# Shaping a minibinder against MraZ

A proline, its side chain closed into a rigid ring, sits in a loop of the transcriptional regulator MraZ from Roseobacteraceae. That loop and the nearby helices form the site for a 67-residue minibinder made of two helices.

Target sequence: MEREFTGVSRNKVDGKGRVSIPVKFRRVLQNCDADYTPDSPIRLHITFGDPSKRFLECWSADAYARLLARISAMKSGSAQKRIMSYYYKTMSETVTLDDTGRLVLSQELRDKIALDEEAAFEGHGEKFHILSPAEADQQAAAFAALLAELGQGDEHFDALSLLPDDPAPAGAE

Starting binder: MTEKEAIKEARNAYFEAQKALVKLMKAAGGDDEESNEAKLAIFYERERVDKAYSREIKRIRKEFKNQ

In silico complex, binder last:
Amino acid sequence: MEREFTGVSRNKVDGKGRVSIPVKFRRVLQNCDADYTPDSPIRLHITFGDPSKRFLECWSADAYARLLARISAMKSGSAQKRIMSYYYKTMSETVTLDDTGRLVLSQELRDKIALDEEAAFEGHGEKFHILSPAEADQQAAAFAALLAELGQGDEHFDALSLLPDDPAPAGAE
Amino acid sequence: MTEKEAIKEARNAYFEAQKALVKLMKAAGGDDEESNEAKLAIFYERERVDKAYSREIKRIRKEFKNQ
């Protein structure tokens, strides 16, 4: 059962801002929604409050509930809680997919991420991103530069070496 | 200049302004009261920039619609 958003894809955005959500991502949205039934539309939560992010963050219902619970547990009155509440509670939209697996992105959301005729989709575990193809390409180039820096010119660099050594088994208690 | 080009210029300026404010937010990276007040001030400036961008996009679209 797919419970994490993984992989990349691209779909056209029509003149009204409609775009198809990848089939794999629709399955995760269904599997990670405790209230989902076959008679209800698939839903997700789009957060768009952090203006430094050139992408929309799209959350499953279960992942969004966990995020909100963590924000609610932050110290009342703290600057951090006010900022996180604004970014993720206030600047948030719950949307549903139509019968064909499409959602409508408002003109405002498309302008925030410079989305034109095509949208890129990137899985990031508990959430996925919607962004422009140009931004996706720019991020890929920046990531390649980071990997080159981390490898320090070592032609045998293997990114799996970034994983920590195997932790002690949880069952060894 | 076309509407599309004018919007692209506004988007680029907006992204650069927000990138600069993120750097400033990182520079204010303590947990004491003064650092938290600076973070809030920077947060409000990011919100102001976001609102100014939204107004400019609306202005551009209105301008070219009236042609």

All structures and outcomes here are computed predictions, not measurements, and real binding may differ. Substitutions are always in the binder, and MraZ residues are marked as the target's.

## The two binder helices

Does R11Y, in helix 1, help the binder attach better than the starting design, which has no reliable placement on MraZ? Yes, it is predicted to attach better, and it becomes the best design so far. Y11 rests against target I113 and A114, a nonpolar patch that probably suits an aromatic ring more than a charged arginine.

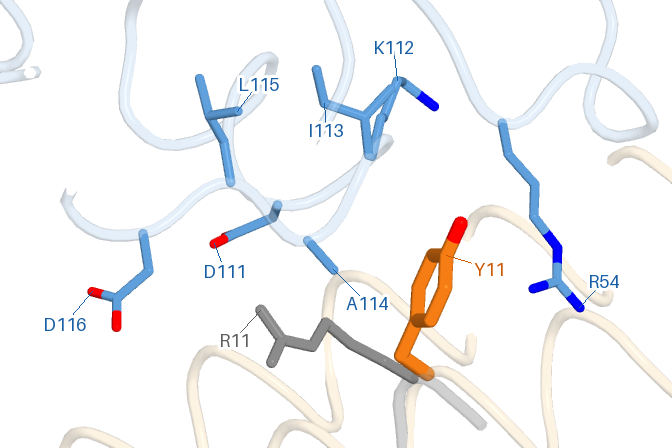
R11Y near target I113 and A114, with the old side chain gray, the new one orange and target residues blue. Each close-up shows one of several predicted models, with close polar atoms joined by dashes; only those that persist from model to model count as bonds in the text.

In helix 2, K39 grazes target Q80 and I83, while S54 makes no lasting contact. How does K39M+S54F compare with the best design so far? It comes out ahead in predicted affinity, and both substitutions are kept. M39 lies against target A79, Q80 and I83, and F54 against target E108, D111 and K112. Either may help by burying more surface.

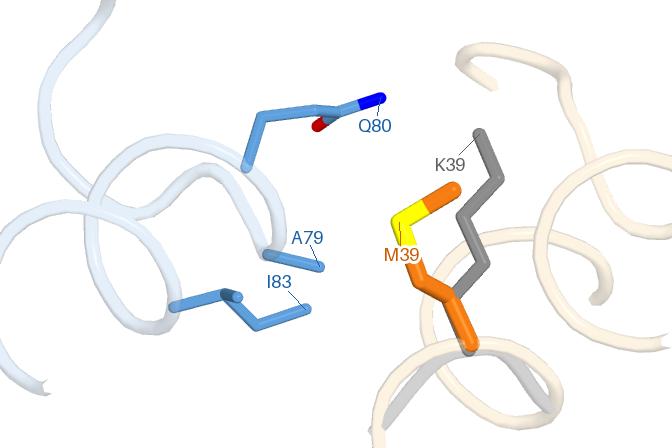
K39M beside target A79, Q80 and I83.

F43 nestles among target I83, Y86 and Y87, whereas K23 and K65 have no regular partner. Does K23A+F43V+K65A leave binding better or worse? Far worse, in the prediction. V43 still reaches target I83 and Y86 but loses target Y87. The missing ring is the likeliest cause, though it is not tested alone.

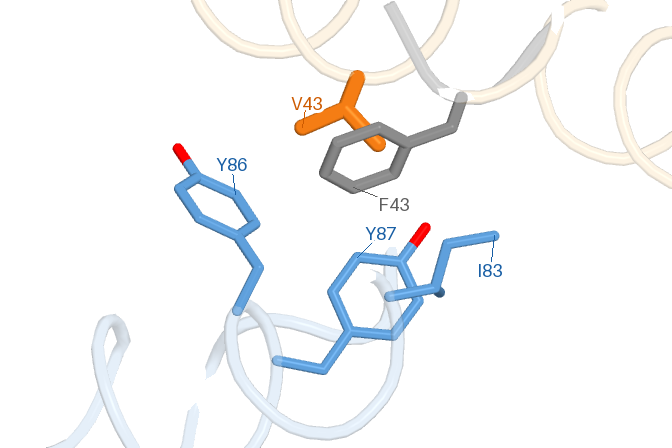
F43V beside target I83, Y86 and Y87.

L40 touches target A79 and R82, binder D50 forms a salt bridge with target K112, and R61 touches target Q107 while pairing with target D111. Is L40V+D50V+R61N a good idea? A bad one: expected binding drops steeply. The binder can no longer be placed reliably, perhaps because it sheds charge pairs and nonpolar bulk together.

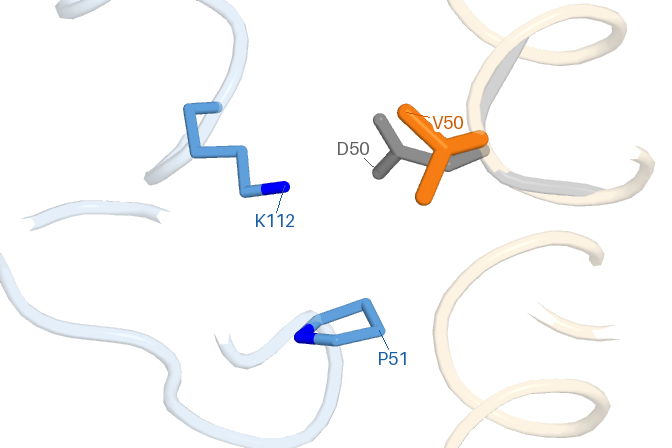
D50V, laid onto the earlier design's pose, near target P51 and K112.

F15 lies against target S52 and R54, N36 against target A79, and F43 against target I83, Y86 and Y87. Does the binder attach better after F15S+N36D+F43Y? No, it is predicted to attach less well. D36 and Y43 keep their neighbours and S15 hydrogen-bonds to target R54, but E47 loses target Y86, and K19 nears the like charge of target R54. No single substitution can be blamed.

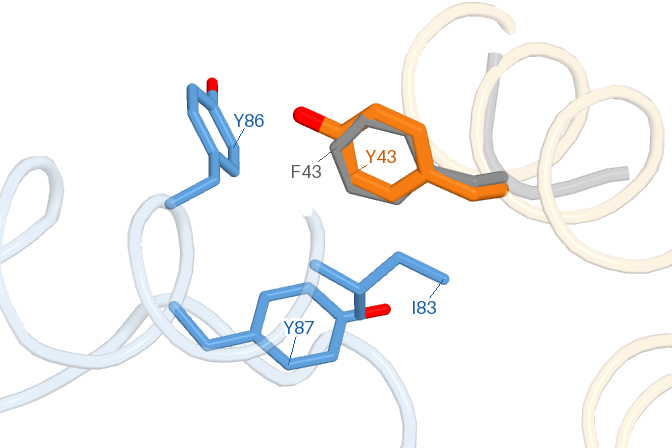
F43Y beside target I83, Y86 and Y87.

## The target's proline loop and neighbouring helices

How does F15E+R61D compare, replacing the ring beside target S52 and R54 and the arginine beside target Q107 and D111? Its predicted affinity falls far short of the best design so far. No dependable binding position emerges. Plausibly, D61 repels target D111 where arginine attracted it.

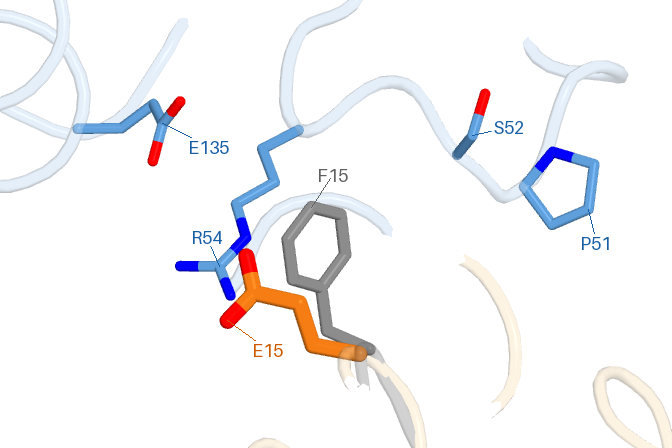
F15E, laid onto the earlier design's pose, near target S52, R54 and E135.

N36 rests on target A79. Is binding better or worse with N36S? Neither; modelled binding looks about equal, and N36 stays. Serine only brushes target A79, and M39 loses that residue, suggesting that these contacts contribute little.

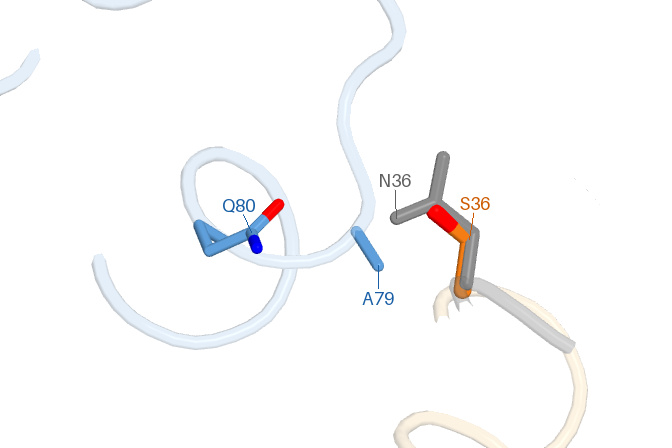
N36S beside target A79 and Q80.

K4 forms salt bridges with target D116 and E117, and F15 covers target S52 and R54. Is K4Y+F15E good or bad for binding? Bad; predicted binding drops. Y4 finds no lasting partner, while E15 pairs with target R54 but approaches the negative target E135. Either could hurt. The steeper fall with F15E+R61D suggests that R61D did harm of its own.

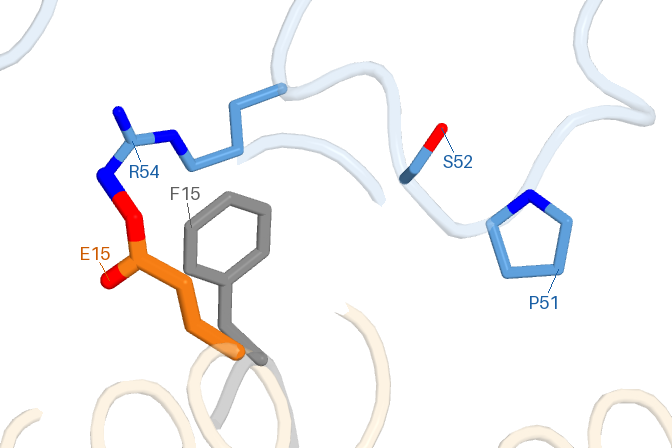
F15E beside target P51, S52 and R54.

Does F15L alone, replacing that same ring at target S52 and R54, make the binder attach better? No, it is expected to attach about as before, so F15 stays. L15 keeps contact with target R54 but not target S52. An aromatic ring appears unnecessary here.

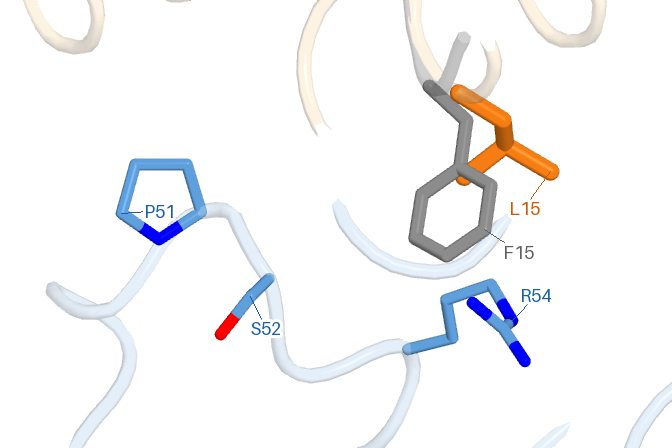
F15L beside target P51, S52 and R54.

Binder F54 leans on target E108, D111 and K112. How does F54L compare with the best design so far? It matches closely in predicted affinity and is not adopted. Leucine loses target D111 but retains the others, which apparently suffices.

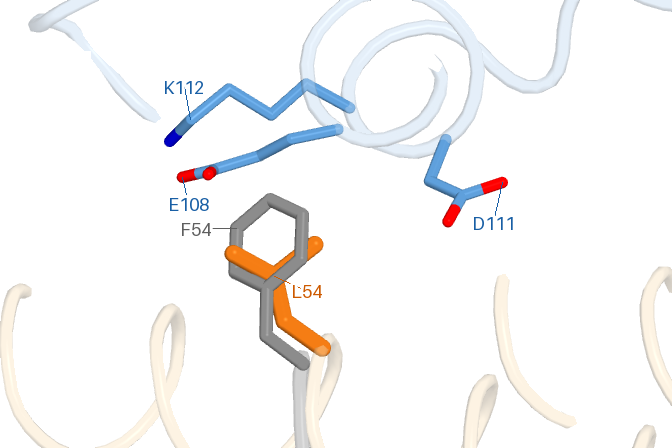
F54L beside target E108, D111 and K112.

D31, in the binder's loop, makes no lasting contact, while F43 meets target I83, Y86 and Y87. Does D31E+F43L bind better or worse? Far worse, as modelled. E31 gains a salt bridge to target K75, but L43 misses target Y87, just as valine did. This suggests that position 43 needs the ring's reach and shape as well as nonpolar character.

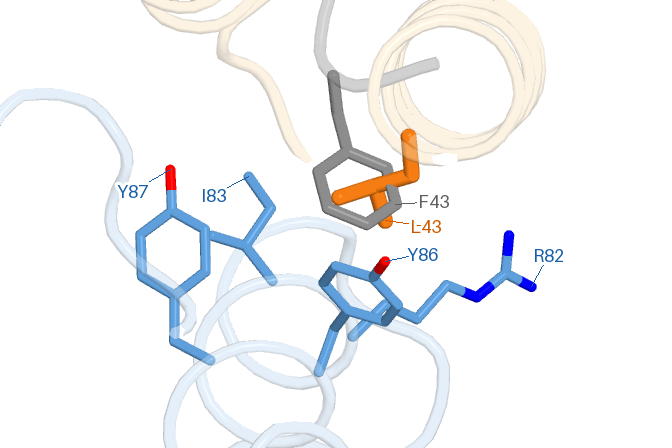
F43L beside target R82, I83, Y86 and Y87.

M39 touches target A79, Q80 and I83. Is M39L a good idea or a bad one? Neither, really: predicted binding holds steady, and methionine stays. Leucine meets the same residues, probably because it is similarly sized and nonpolar.

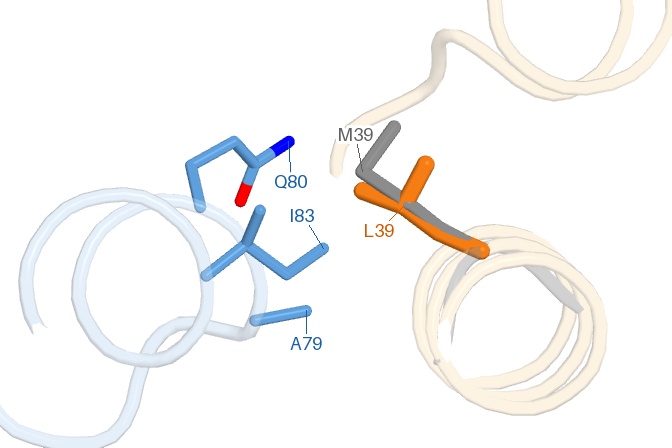
M39L beside target A79, Q80 and I83.

Y11 contacts target R54, I113 and A114, and F15 contacts target S52 and R54. Does the binder attach better with Y11N+F15N? No, it is predicted to attach far less well, and its placement becomes uncertain. Small polar amides probably cannot replace the surface these rings bury.

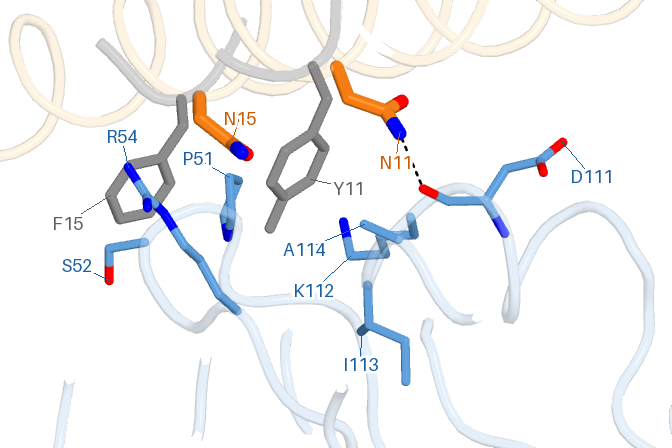
Y11N+F15N near target S52, R54, I113 and A114.

R46 pairs with target D50, touches target P51 and hydrogen-bonds to target S52 and Y87; F15 still meets target S52 and R54. How does F15I+R46M compare? It outperforms the best design so far in predicted affinity and takes its place. I15 touches target R54, M46 touches target P51, and V22 gains target S52, though K19 nears the positive target R54. The contacts do not clearly explain the gain. Perhaps arginine's polar bonds never repaid the cost of removing water from its charge.

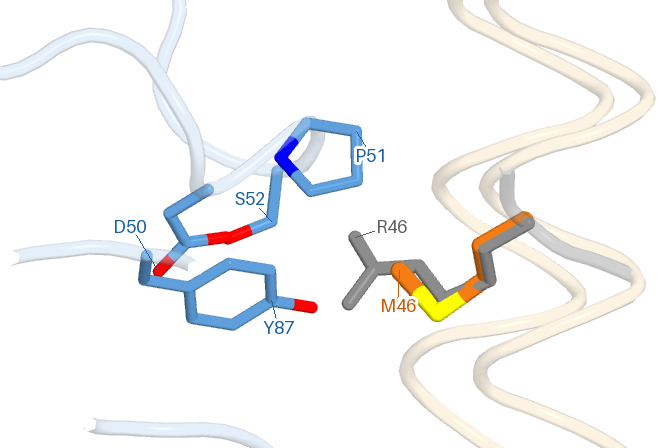
R46M beside target D50, P51, S52 and Y87.

Q18 sits against target P51. Does Q18M leave binding better or worse? Neither; computed binding is about equal, and Q18 remains. Methionine touches the same proline, now joined by V22, so extra nonpolar character here seems to add little.

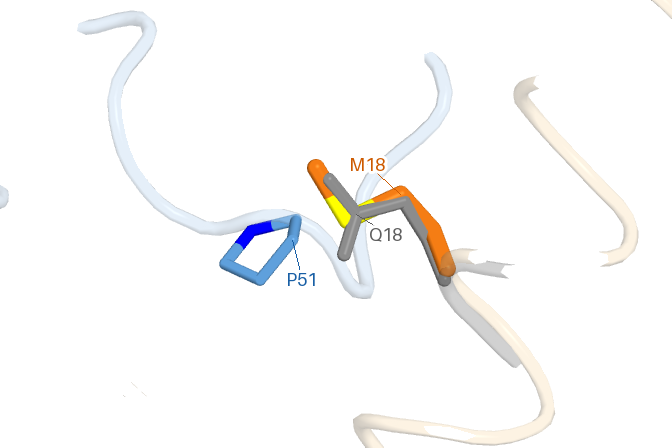
Q18M beside target P51.

## Polar contacts across the interface

K19 lies near the like charge of target R54, N36 touches target A79, and E47 hydrogen-bonds to target Y86. Is K19E+N36Q+E47Q a good idea? Yes, expected affinity rises, and all three are carried forward. E19 forms a salt bridge with target R54. Q36 hydrogen-bonds to target Q80 and the backbone of target A79, and Q47 rests on target Y86, while M39 loses target I83. Turning repulsion into attraction plausibly helps, but its share is not isolated.

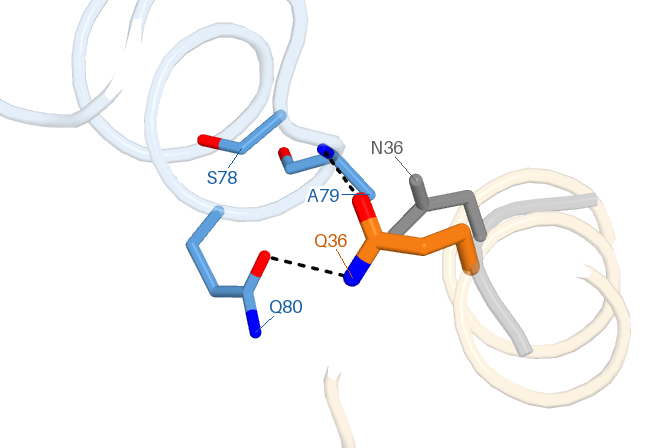
N36Q beside target S78, A79 and Q80.

M39, M46 and Q47 touch target Q80, P51 and Y86, respectively. Does the binder attach better after M39N+M46H+Q47W? No, it is predicted to attach much less well. H46 keeps target P51 and W47 hydrogen-bonds to target Y86, but N39 only skims target I83, and L40 loses target A79. Polar replacements for the methionines, or tryptophan's bulk, may spoil the fit.

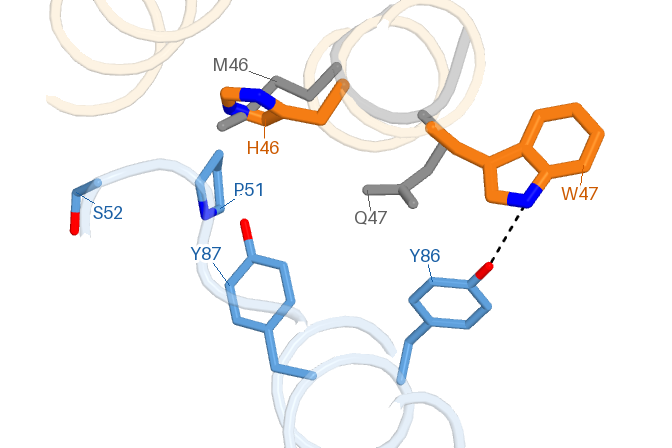
M46H+Q47W near target P51, S52, Y86 and Y87.

Binder D50 pairs with target K112, while I7 and K65 have no lasting target contact. How does I7Q+D50Q+K65A compare with the best design so far? It surpasses it in predicted affinity, and all three are kept. Q50 trades the salt bridge for contact with target P51, while Q7 and A65 remain without partners. Y14 gains a hydrogen bond to the backbone of target P51, Q18 reaches target S52 and M39 regains target I83, although V22 and Q47 lose contacts. The benefit may come from this wider resettling.

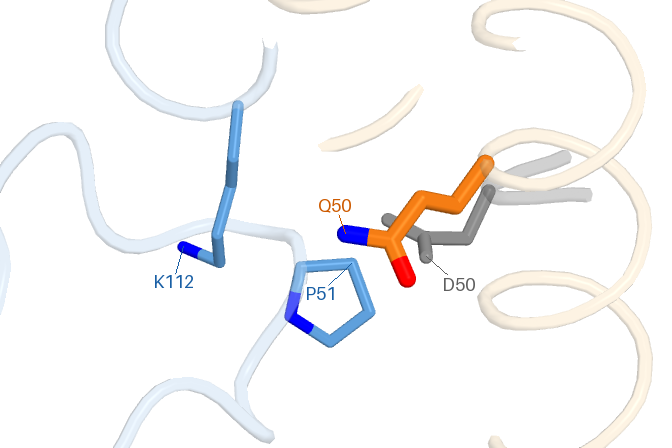
D50Q beside target P51 and K112.

Y14 touches target P51 and hydrogen-bonds to its backbone, while I15 and E19 engage target R54. Does Y14I+I15R+E19D bind better or worse? Far worse, by prediction, so it is set aside. D19 keeps the salt bridge, but I14 loses the proline. R15 bonds to target E135 and Q138 yet brings positive charge close to target R54. That repulsion and the lost tyrosine contacts may outweigh the new bonds.

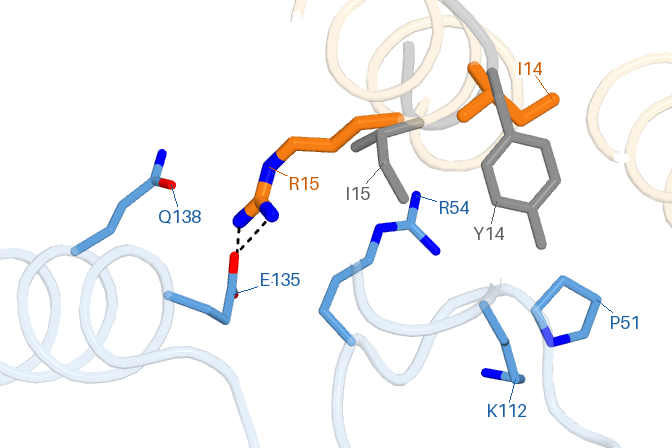
Y14I+I15R near target P51, R54, E135 and Q138.

## The whole interface

The best design overall carries I7Q+R11Y+F15I+K19E+N36Q+K39M+R46M+E47Q+D50Q+S54F+K65A. It is predicted to bind far better than the start, with a confidently modelled interface.

Final binder: MTEKEAQKEAYNAYIEAQEALVKLMKAAGGDDEESQEAMLAIFYEMQRVQKAYFREIKRIRKEFANQ

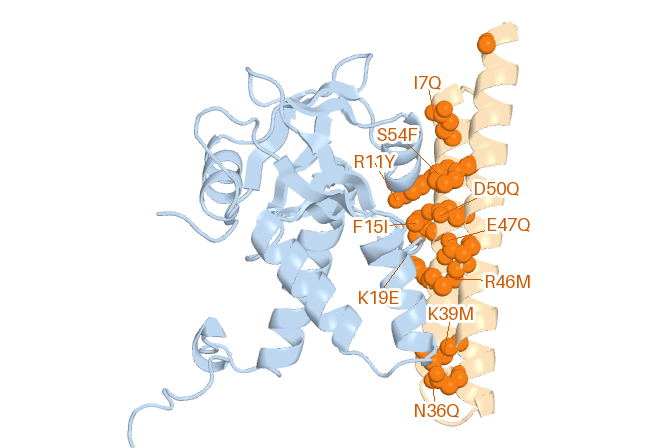
The final complex, with the target pale blue, the binder pale orange and side chains that differ from the start as orange spheres.

On helix 1, the predictions favor tyrosine at 11 against target I113 and A114, a sizeable nonpolar residue at 15, and an acid at 19 facing target R54. They also favor retaining Y14 at target P51 and K4 at target D116 and E117.

On helix 2, they favor phenylalanine at 43 among target I83, Y86 and Y87, with L40 beside it and R61 paired with target D111. Methionine or leucine serves at 39, and phenylalanine or leucine at 54. Uncharged M46 and Q50 meet target P51, while Q36 supplies hydrogen bonds at target A79 and Q80.

The predictions disfavor smaller side chains at 43, polar or charged residues at 15, and giving up Y11 or R61. Most of these preferences are inferred from combined substitutions, so they remain tentative. Avoid trading a close nonpolar fit for an extra salt bridge: several variants gain one and still lose predicted affinity.